Designing a nanobody against a Planctomycetia transposase domain

The target is the transposase IS111A/IS1328/IS1533 N-terminal domain-containing protein from Planctomycetia: MEFTMSARSDAACFVGIDLHKDTLTACTIAAKGGEITYRKIACVAREKVREFLANLPRPSVVAIETVGFYRWLWTEAELVVDQVLLADARGA

The starting nanobody, numbered sequentially along its chain, is: DVQLQESGGGLVQAGGSLRLSCAASGSSSRFLMMGWWRQAPGKEREFVARIIGEGRTNLADSVKGRFTISIDSAENTLALQMNRLKPEDTAVYYCFAFSSGAYWGQGTQVTVSS

All structures and binding changes here are computed predictions, not experimental observations.

1. What does G53->K/S100->A do to the starting nanobody, our template? G53 grazes target F3 and M5, while S100 forms backbone hydrogen bonds with target I17 and D18 and packs against I64 and E65. Predicted binding is reduced. A100 keeps those contacts and K53 reaches target S6, but binder L32 loses target F14. Either edit could be responsible.

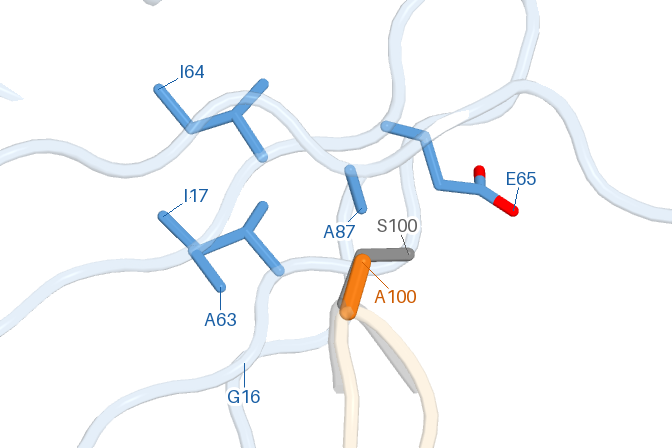
S100->A near target I17, I64 and E65, with the old side chain gray, the new one orange and target residues blue. The close-ups each come from a single predicted structure, whose polar contacts are dashed; the discussion ignores those that don't recur across predictions.

2. How does E54->I/S100->F fare? In CDR2, E54 hydrogen-bonds to target S6; in CDR3, S100 lies against target I64 and E65. Predicted binding is sharply reduced. I54 cannot make that hydrogen bond. F100 adds target A63 and A87, but the binder's R30 salt bridge and W104 hydrogen bond disappear, so the ring may be displacing its surroundings.

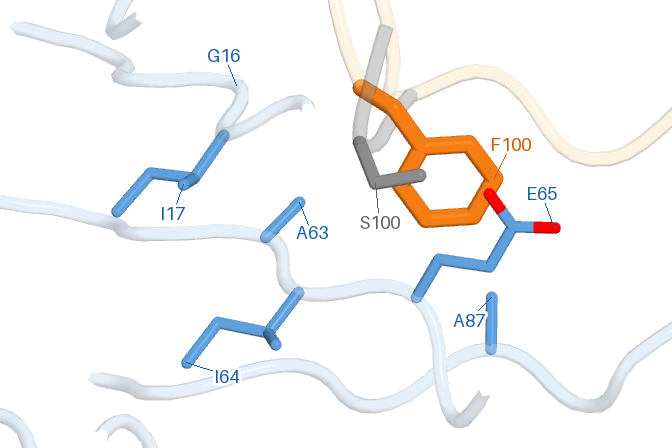
S100->F beside target A63, I64, E65 and A87.

3. What about L32->R/E54->Y? L32, in CDR1, rests on target M5, A7 and F14, and E54 on target S6. Predicted binding is greatly reduced, and no reliable complex emerges. A charged arginine plausibly suits leucine's greasy site poorly, though the tyrosine may contribute.

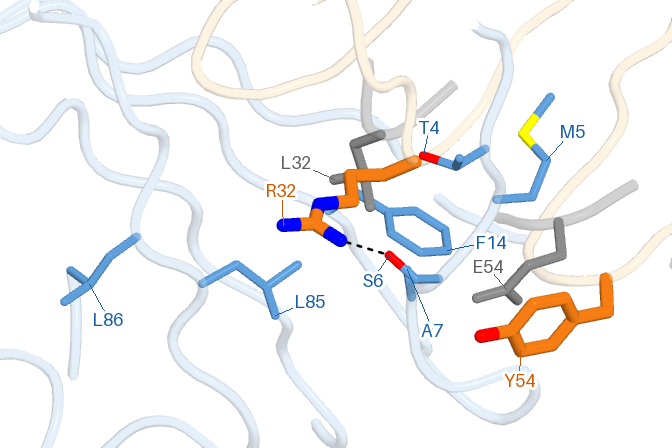
L32->R/E54->Y near target M5, S6, A7 and F14.

4. Does S27->Q/G101->A matter, when neither old residue touches the target consistently? Predicted binding is essentially unchanged. Q27 brushes target R90 and G91, and A101 meets target D18. These light contacts apparently add little, and the template stays.

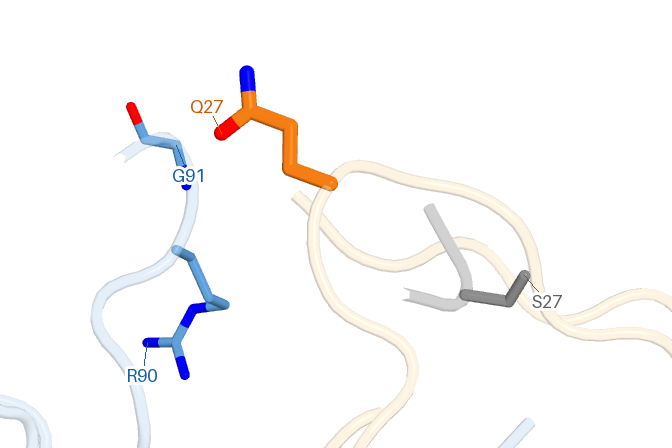
S27->Q near target R90 and G91, with the old binder laid onto the new pose.

5. What follows from R30->S/G101->R? R30 in CDR1 has a salt bridge to target D88, while G101 in CDR3 has no stable partner. Predicted binding is improved, and this design becomes the template. S30 gives up the bridge and skims target E2, T4 and M5, while R101 packs against target D18 and forms a salt bridge with it. Since alanine reached D18 without evident benefit, the charge pairing is a likely contributor, though neither edit is tested alone.

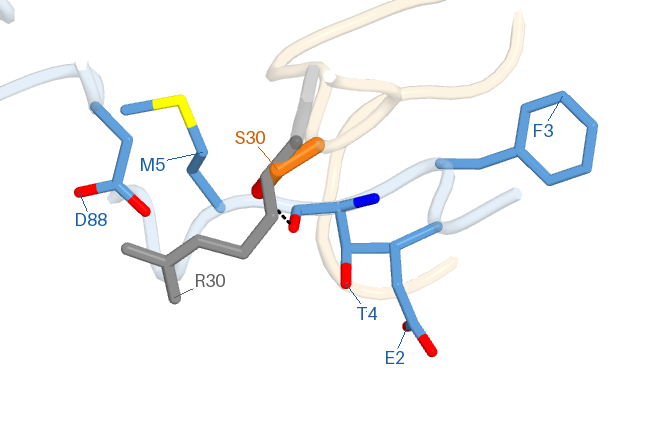
R30->S among target E2, T4, M5 and D88.

6. Where does S28->P/Y103->T lead? Both old residues only graze target R90. Predicted binding stays about level, so the template is kept. P28 packs against R90, T103 has no steady contact, and binder R56 loses a hydrogen bond to target S9. This edge of the interface seems tolerant.

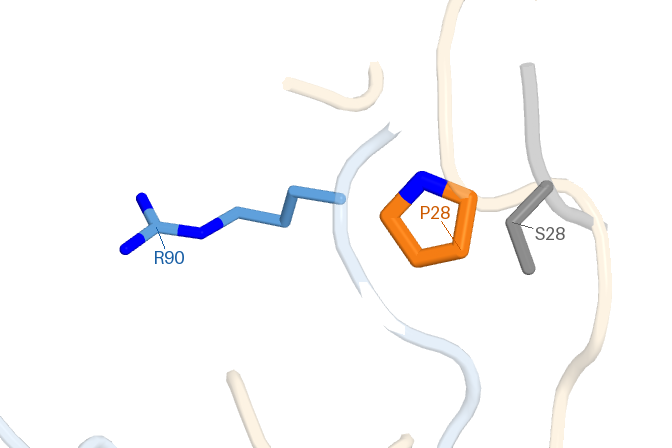
S28->P beside target R90.

7. What happens with I52->L/F98->W? I52 touches target F14, and F98 in CDR3 covers target F14, V15, G16, C27 and I29. Predicted binding is much reduced. L52 adds target A7 and S9, and W98 trades C27 for A63, while binder L32 and M33 lose target M5 and I29 respectively. The larger ring may force its neighbours to repack.

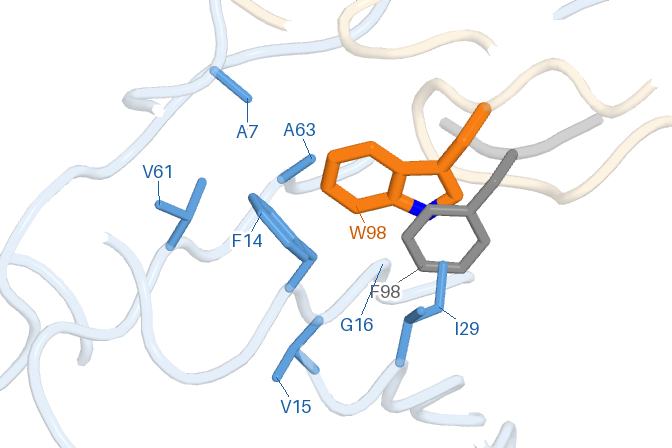
F98->W near target F14, G16, I29 and A63.

8. And L32->W/F98->Y? In this template L32 contacts target M5, A7 and L85, and F98 lies on the target strands around F14 and I29. Predicted binding is severely reduced, with no trustworthy pose. Added bulk at 32, or a hydroxyl in the nonpolar site at 98, could be the cause.

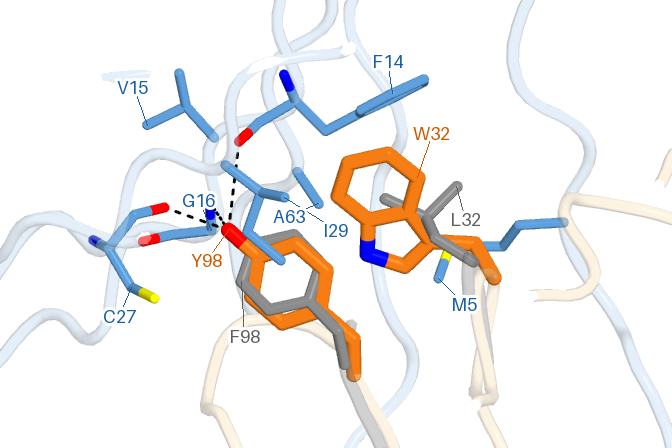
L32->W/F98->Y near target M5, F14, C27 and I29.

9. How does the interface respond to F96->L/F98->T? F96 in CDR3 packs against target I29 and I36, next to F98 on the F14 patch. Predicted binding is sharply reduced. L96 hardly reaches its partners, T98 keeps only I29, and binder M33 loses target F14. Shrinking both side chains probably leaves the hydrophobic core underfilled.

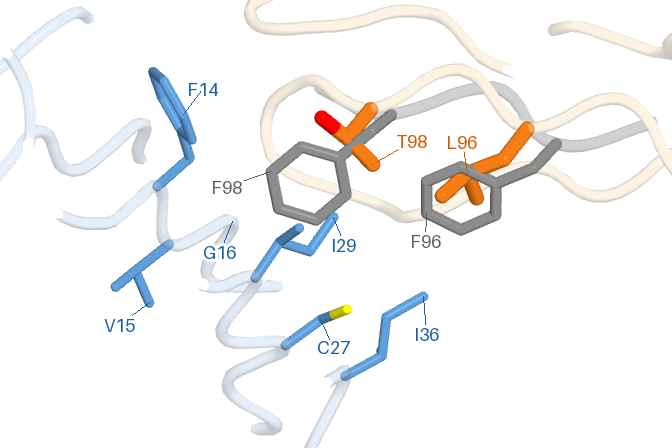
F96->L/F98->T over target F14, C27, I29 and I36.

10. What comes of E54->Q/F96->T? E54 has no steady contact in this template, whereas F96 sits on target I29 and I36. The result is greatly reduced predicted binding. Neither new residue holds the target, and binder W37 and W104 lose hydrogen bonds to target G34 and Y38. Losing the ring at 96 is the likelier explanation.

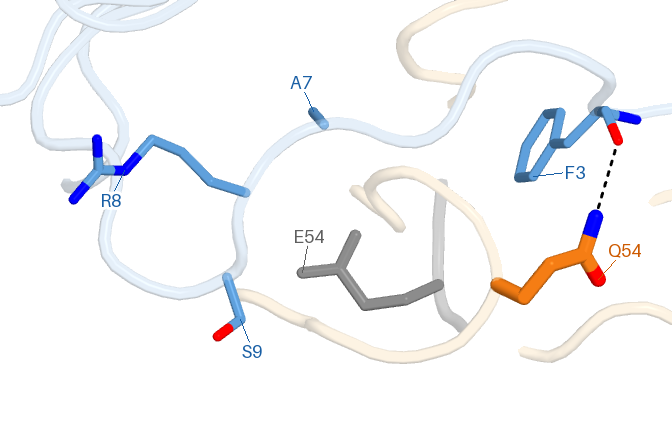
E54->Q near target A7, R8 and S9.

11. Does G53->D/Y103->Q shift anything? G53 lightly touches target F3 and M5, and Y103 target R90. Predicted binding is about unchanged, and the edits are not kept. D53 packs against target S6 and hydrogen-bonds to the A7 backbone, while Q103 has no stable partner. The new bond may merely repay the cost of taking aspartate out of water.

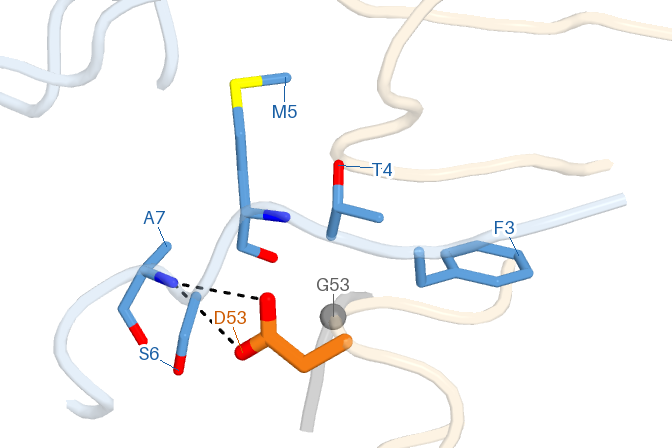
G53->D beside target M5, S6 and A7.

12. What is the effect of S29->D/F98->M? S29 shares a backbone hydrogen bond with target E2, and F98 spans the patch from target F14 to I29. Predicted binding is roughly unchanged, leaving the template in place. D29 only skims target M1 and E2, but M98 retains F14, V15, C27 and I29. Position 98 apparently needs no aromatic ring if a nonpolar chain fills the space.

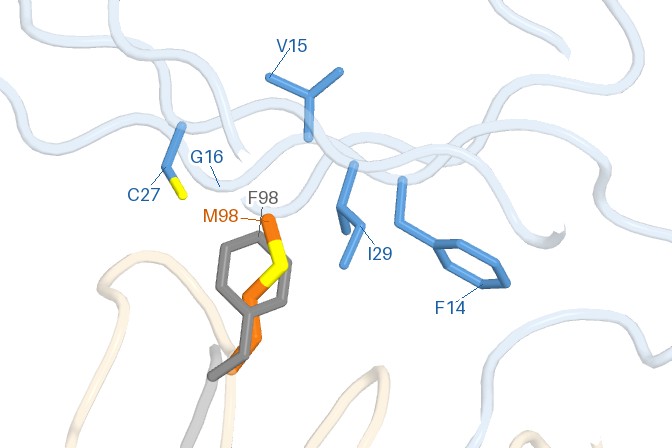
F98->M against target F14, V15, C27 and I29.

13. What does I52->T/F98->L bring? Both old residues contact target F14, with F98 also covering V15, G16, C27 and I29. Predicted binding is improved, making this the new template. T52 keeps F14, and L98 keeps F14 and C27. Binder L32, W37 and R50 gain target V61, I29 and F14 respectively, although R50 and R56 lose hydrogen bonds. Smaller side chains may let their neighbours settle closer, but the credit belongs to the pair.

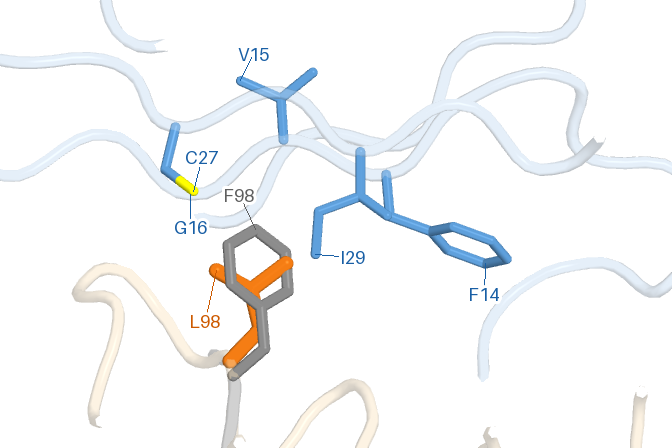
F98->L near target F14, C27 and I29.

14. How does F96->W/S99->W turn out? F96 rests on target I29 and I36, and S99 in CDR3 grazes target M5, G16 and A63. Predicted binding is much reduced. W96 keeps its partners and W99 packs against target A63, L85 and A87, but binder L32 loses target A7 and V61, and F31 its backbone bond to target E2. The added bulk may push CDR1 aside.

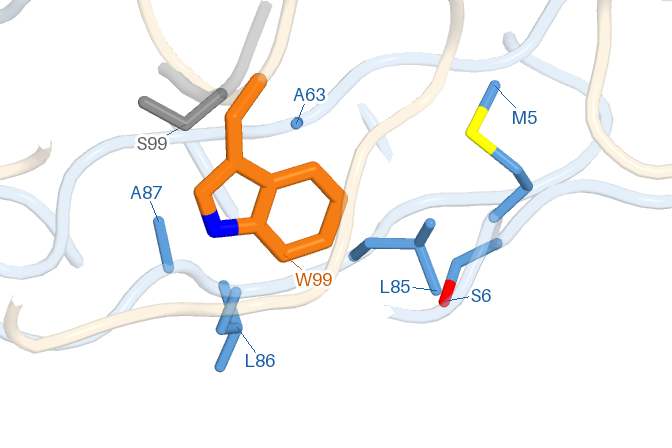
S99->W beside target A63, L85 and A87.

15. What about F96->Y/S100->T? F96 contacts target I29 and I36, while S100 pairs with the backbone of target I17 and D18. Predicted binding is strongly reduced. T100 keeps that pairing and adds target A63, but Y96 loses I36, binder W104 loses its bond to target Y38, and binder R101 comes near the like-charged target R90. Even an extra hydroxyl or methyl may upset the fit of CDR3.

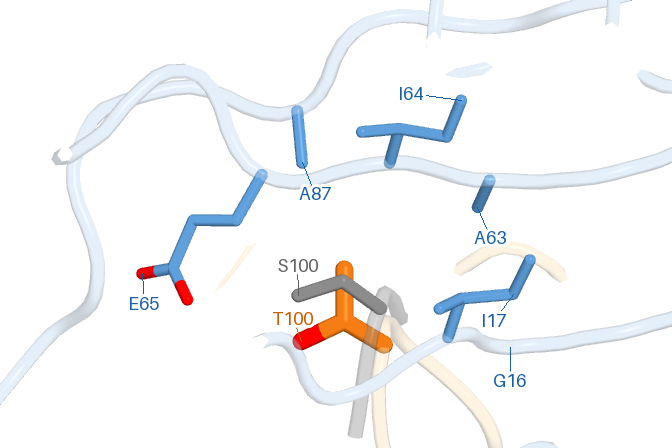
S100->T near target I17, A63, I64 and E65.

16. What results from F96->N/L98->K? F96 covers target I29 and I36, and L98 target F14 and C27. Predicted binding is drastically reduced, and the binder finds no dependable pose. An amide and a charge would probably lose their water here without gaining polar partners.

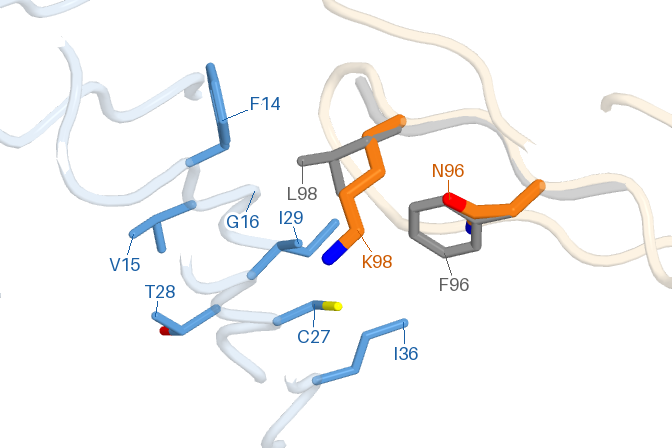
F96->N/L98->K near target F14, C27, I29 and I36, with the variant laid onto the earlier design's pose.

17. How does L32->R/L98->N compare with the template? L32 touches target A7, F14 and V61, and L98 target F14 and C27. Predicted binding is greatly reduced, again without a credible complex. Both edits put polar groups against nonpolar surface, the likely problem.

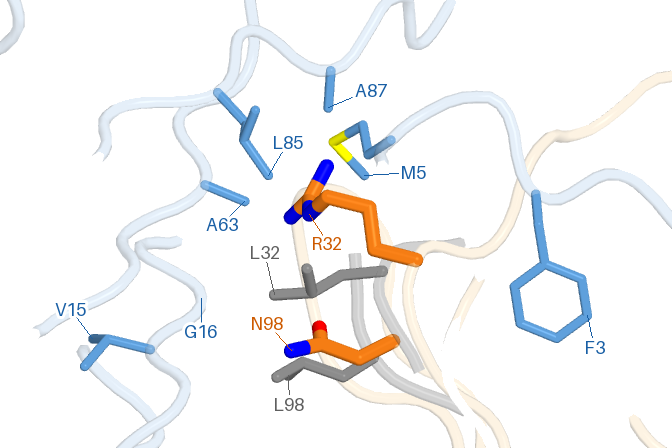
L32->R/L98->N near target M5, V15, A63 and L85, with the variant laid onto the earlier design's pose.

18. What does M34->V/E54->D do? M34 in CDR1 packs against target M1 and F3, while E54 brushes target S6, A7 and S9. Predicted binding is improved, and both edits are kept. V34 contacts target F3 and M5, and D54 has no steady partner. Binder A24 gains a backbone bond to target M1, and F31 moves its backbone bond from target E2 to T4. The shorter valine may let the target's N-terminal segment seat better, though its effect is not isolated.

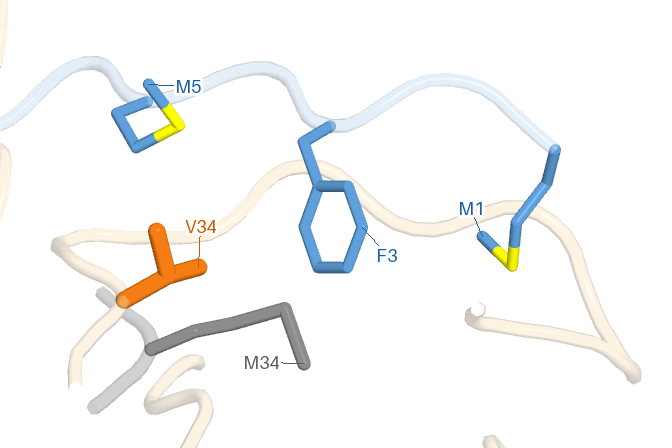
M34->V beside target M1, F3 and M5.

The best design overall carries R30->S/M34->V/I52->T/E54->D/F98->L/G101->R. Its modelled interface is confident, and its predicted binding is greatly improved over the start: DVQLQESGGGLVQAGGSLRLSCAASGSSSSFLMVGWWRQAPGKEREFVARITGDGRTNLADSVKGRFTISIDSAENTLALQMNRLKPEDTAVYYCFALSSRAYWGQGTQVTVSS

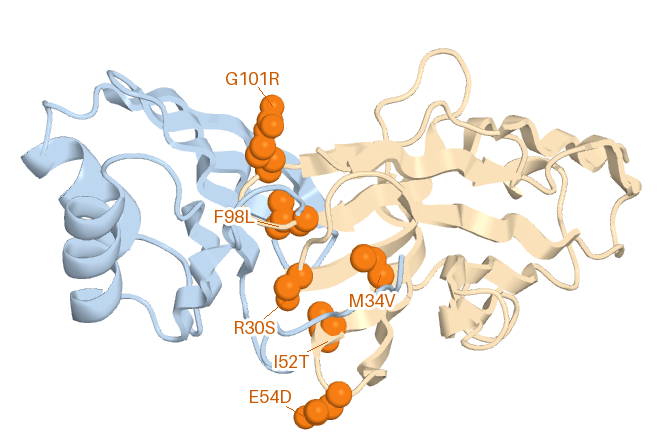
The final complex, with the target pale blue, the binder pale orange and side chains that differ from the start as orange spheres.

What, then, does this target want? The predictions favor nonpolar cover for its F14, C27, I29 and I36, supplied by binder M33, W37, F96, L98 and W104. Position 98 accepts leucine, methionine or phenylalanine. Phenylalanine at 96, leucine at 32 and serine at 100 look worth keeping, since every design replacing them has reduced predicted binding, although always alongside a second edit.

Around that core, the predictions favor backbone pairing of binder A24, F31, L32 and G53 with the target's N-terminal segment, and a compact hydrophobic residue at 34 against target F3 and M5. They also favor S100 paired with target I17 and D18, and an arginine at 101 facing D18. Binder positions 27 to 29 and 103 seem permissive. The edits to avoid are those that bring charge, polar groups or extra bulk to 32, 96 and 98, or larger side chains to 99 and 100, even when they add contacts.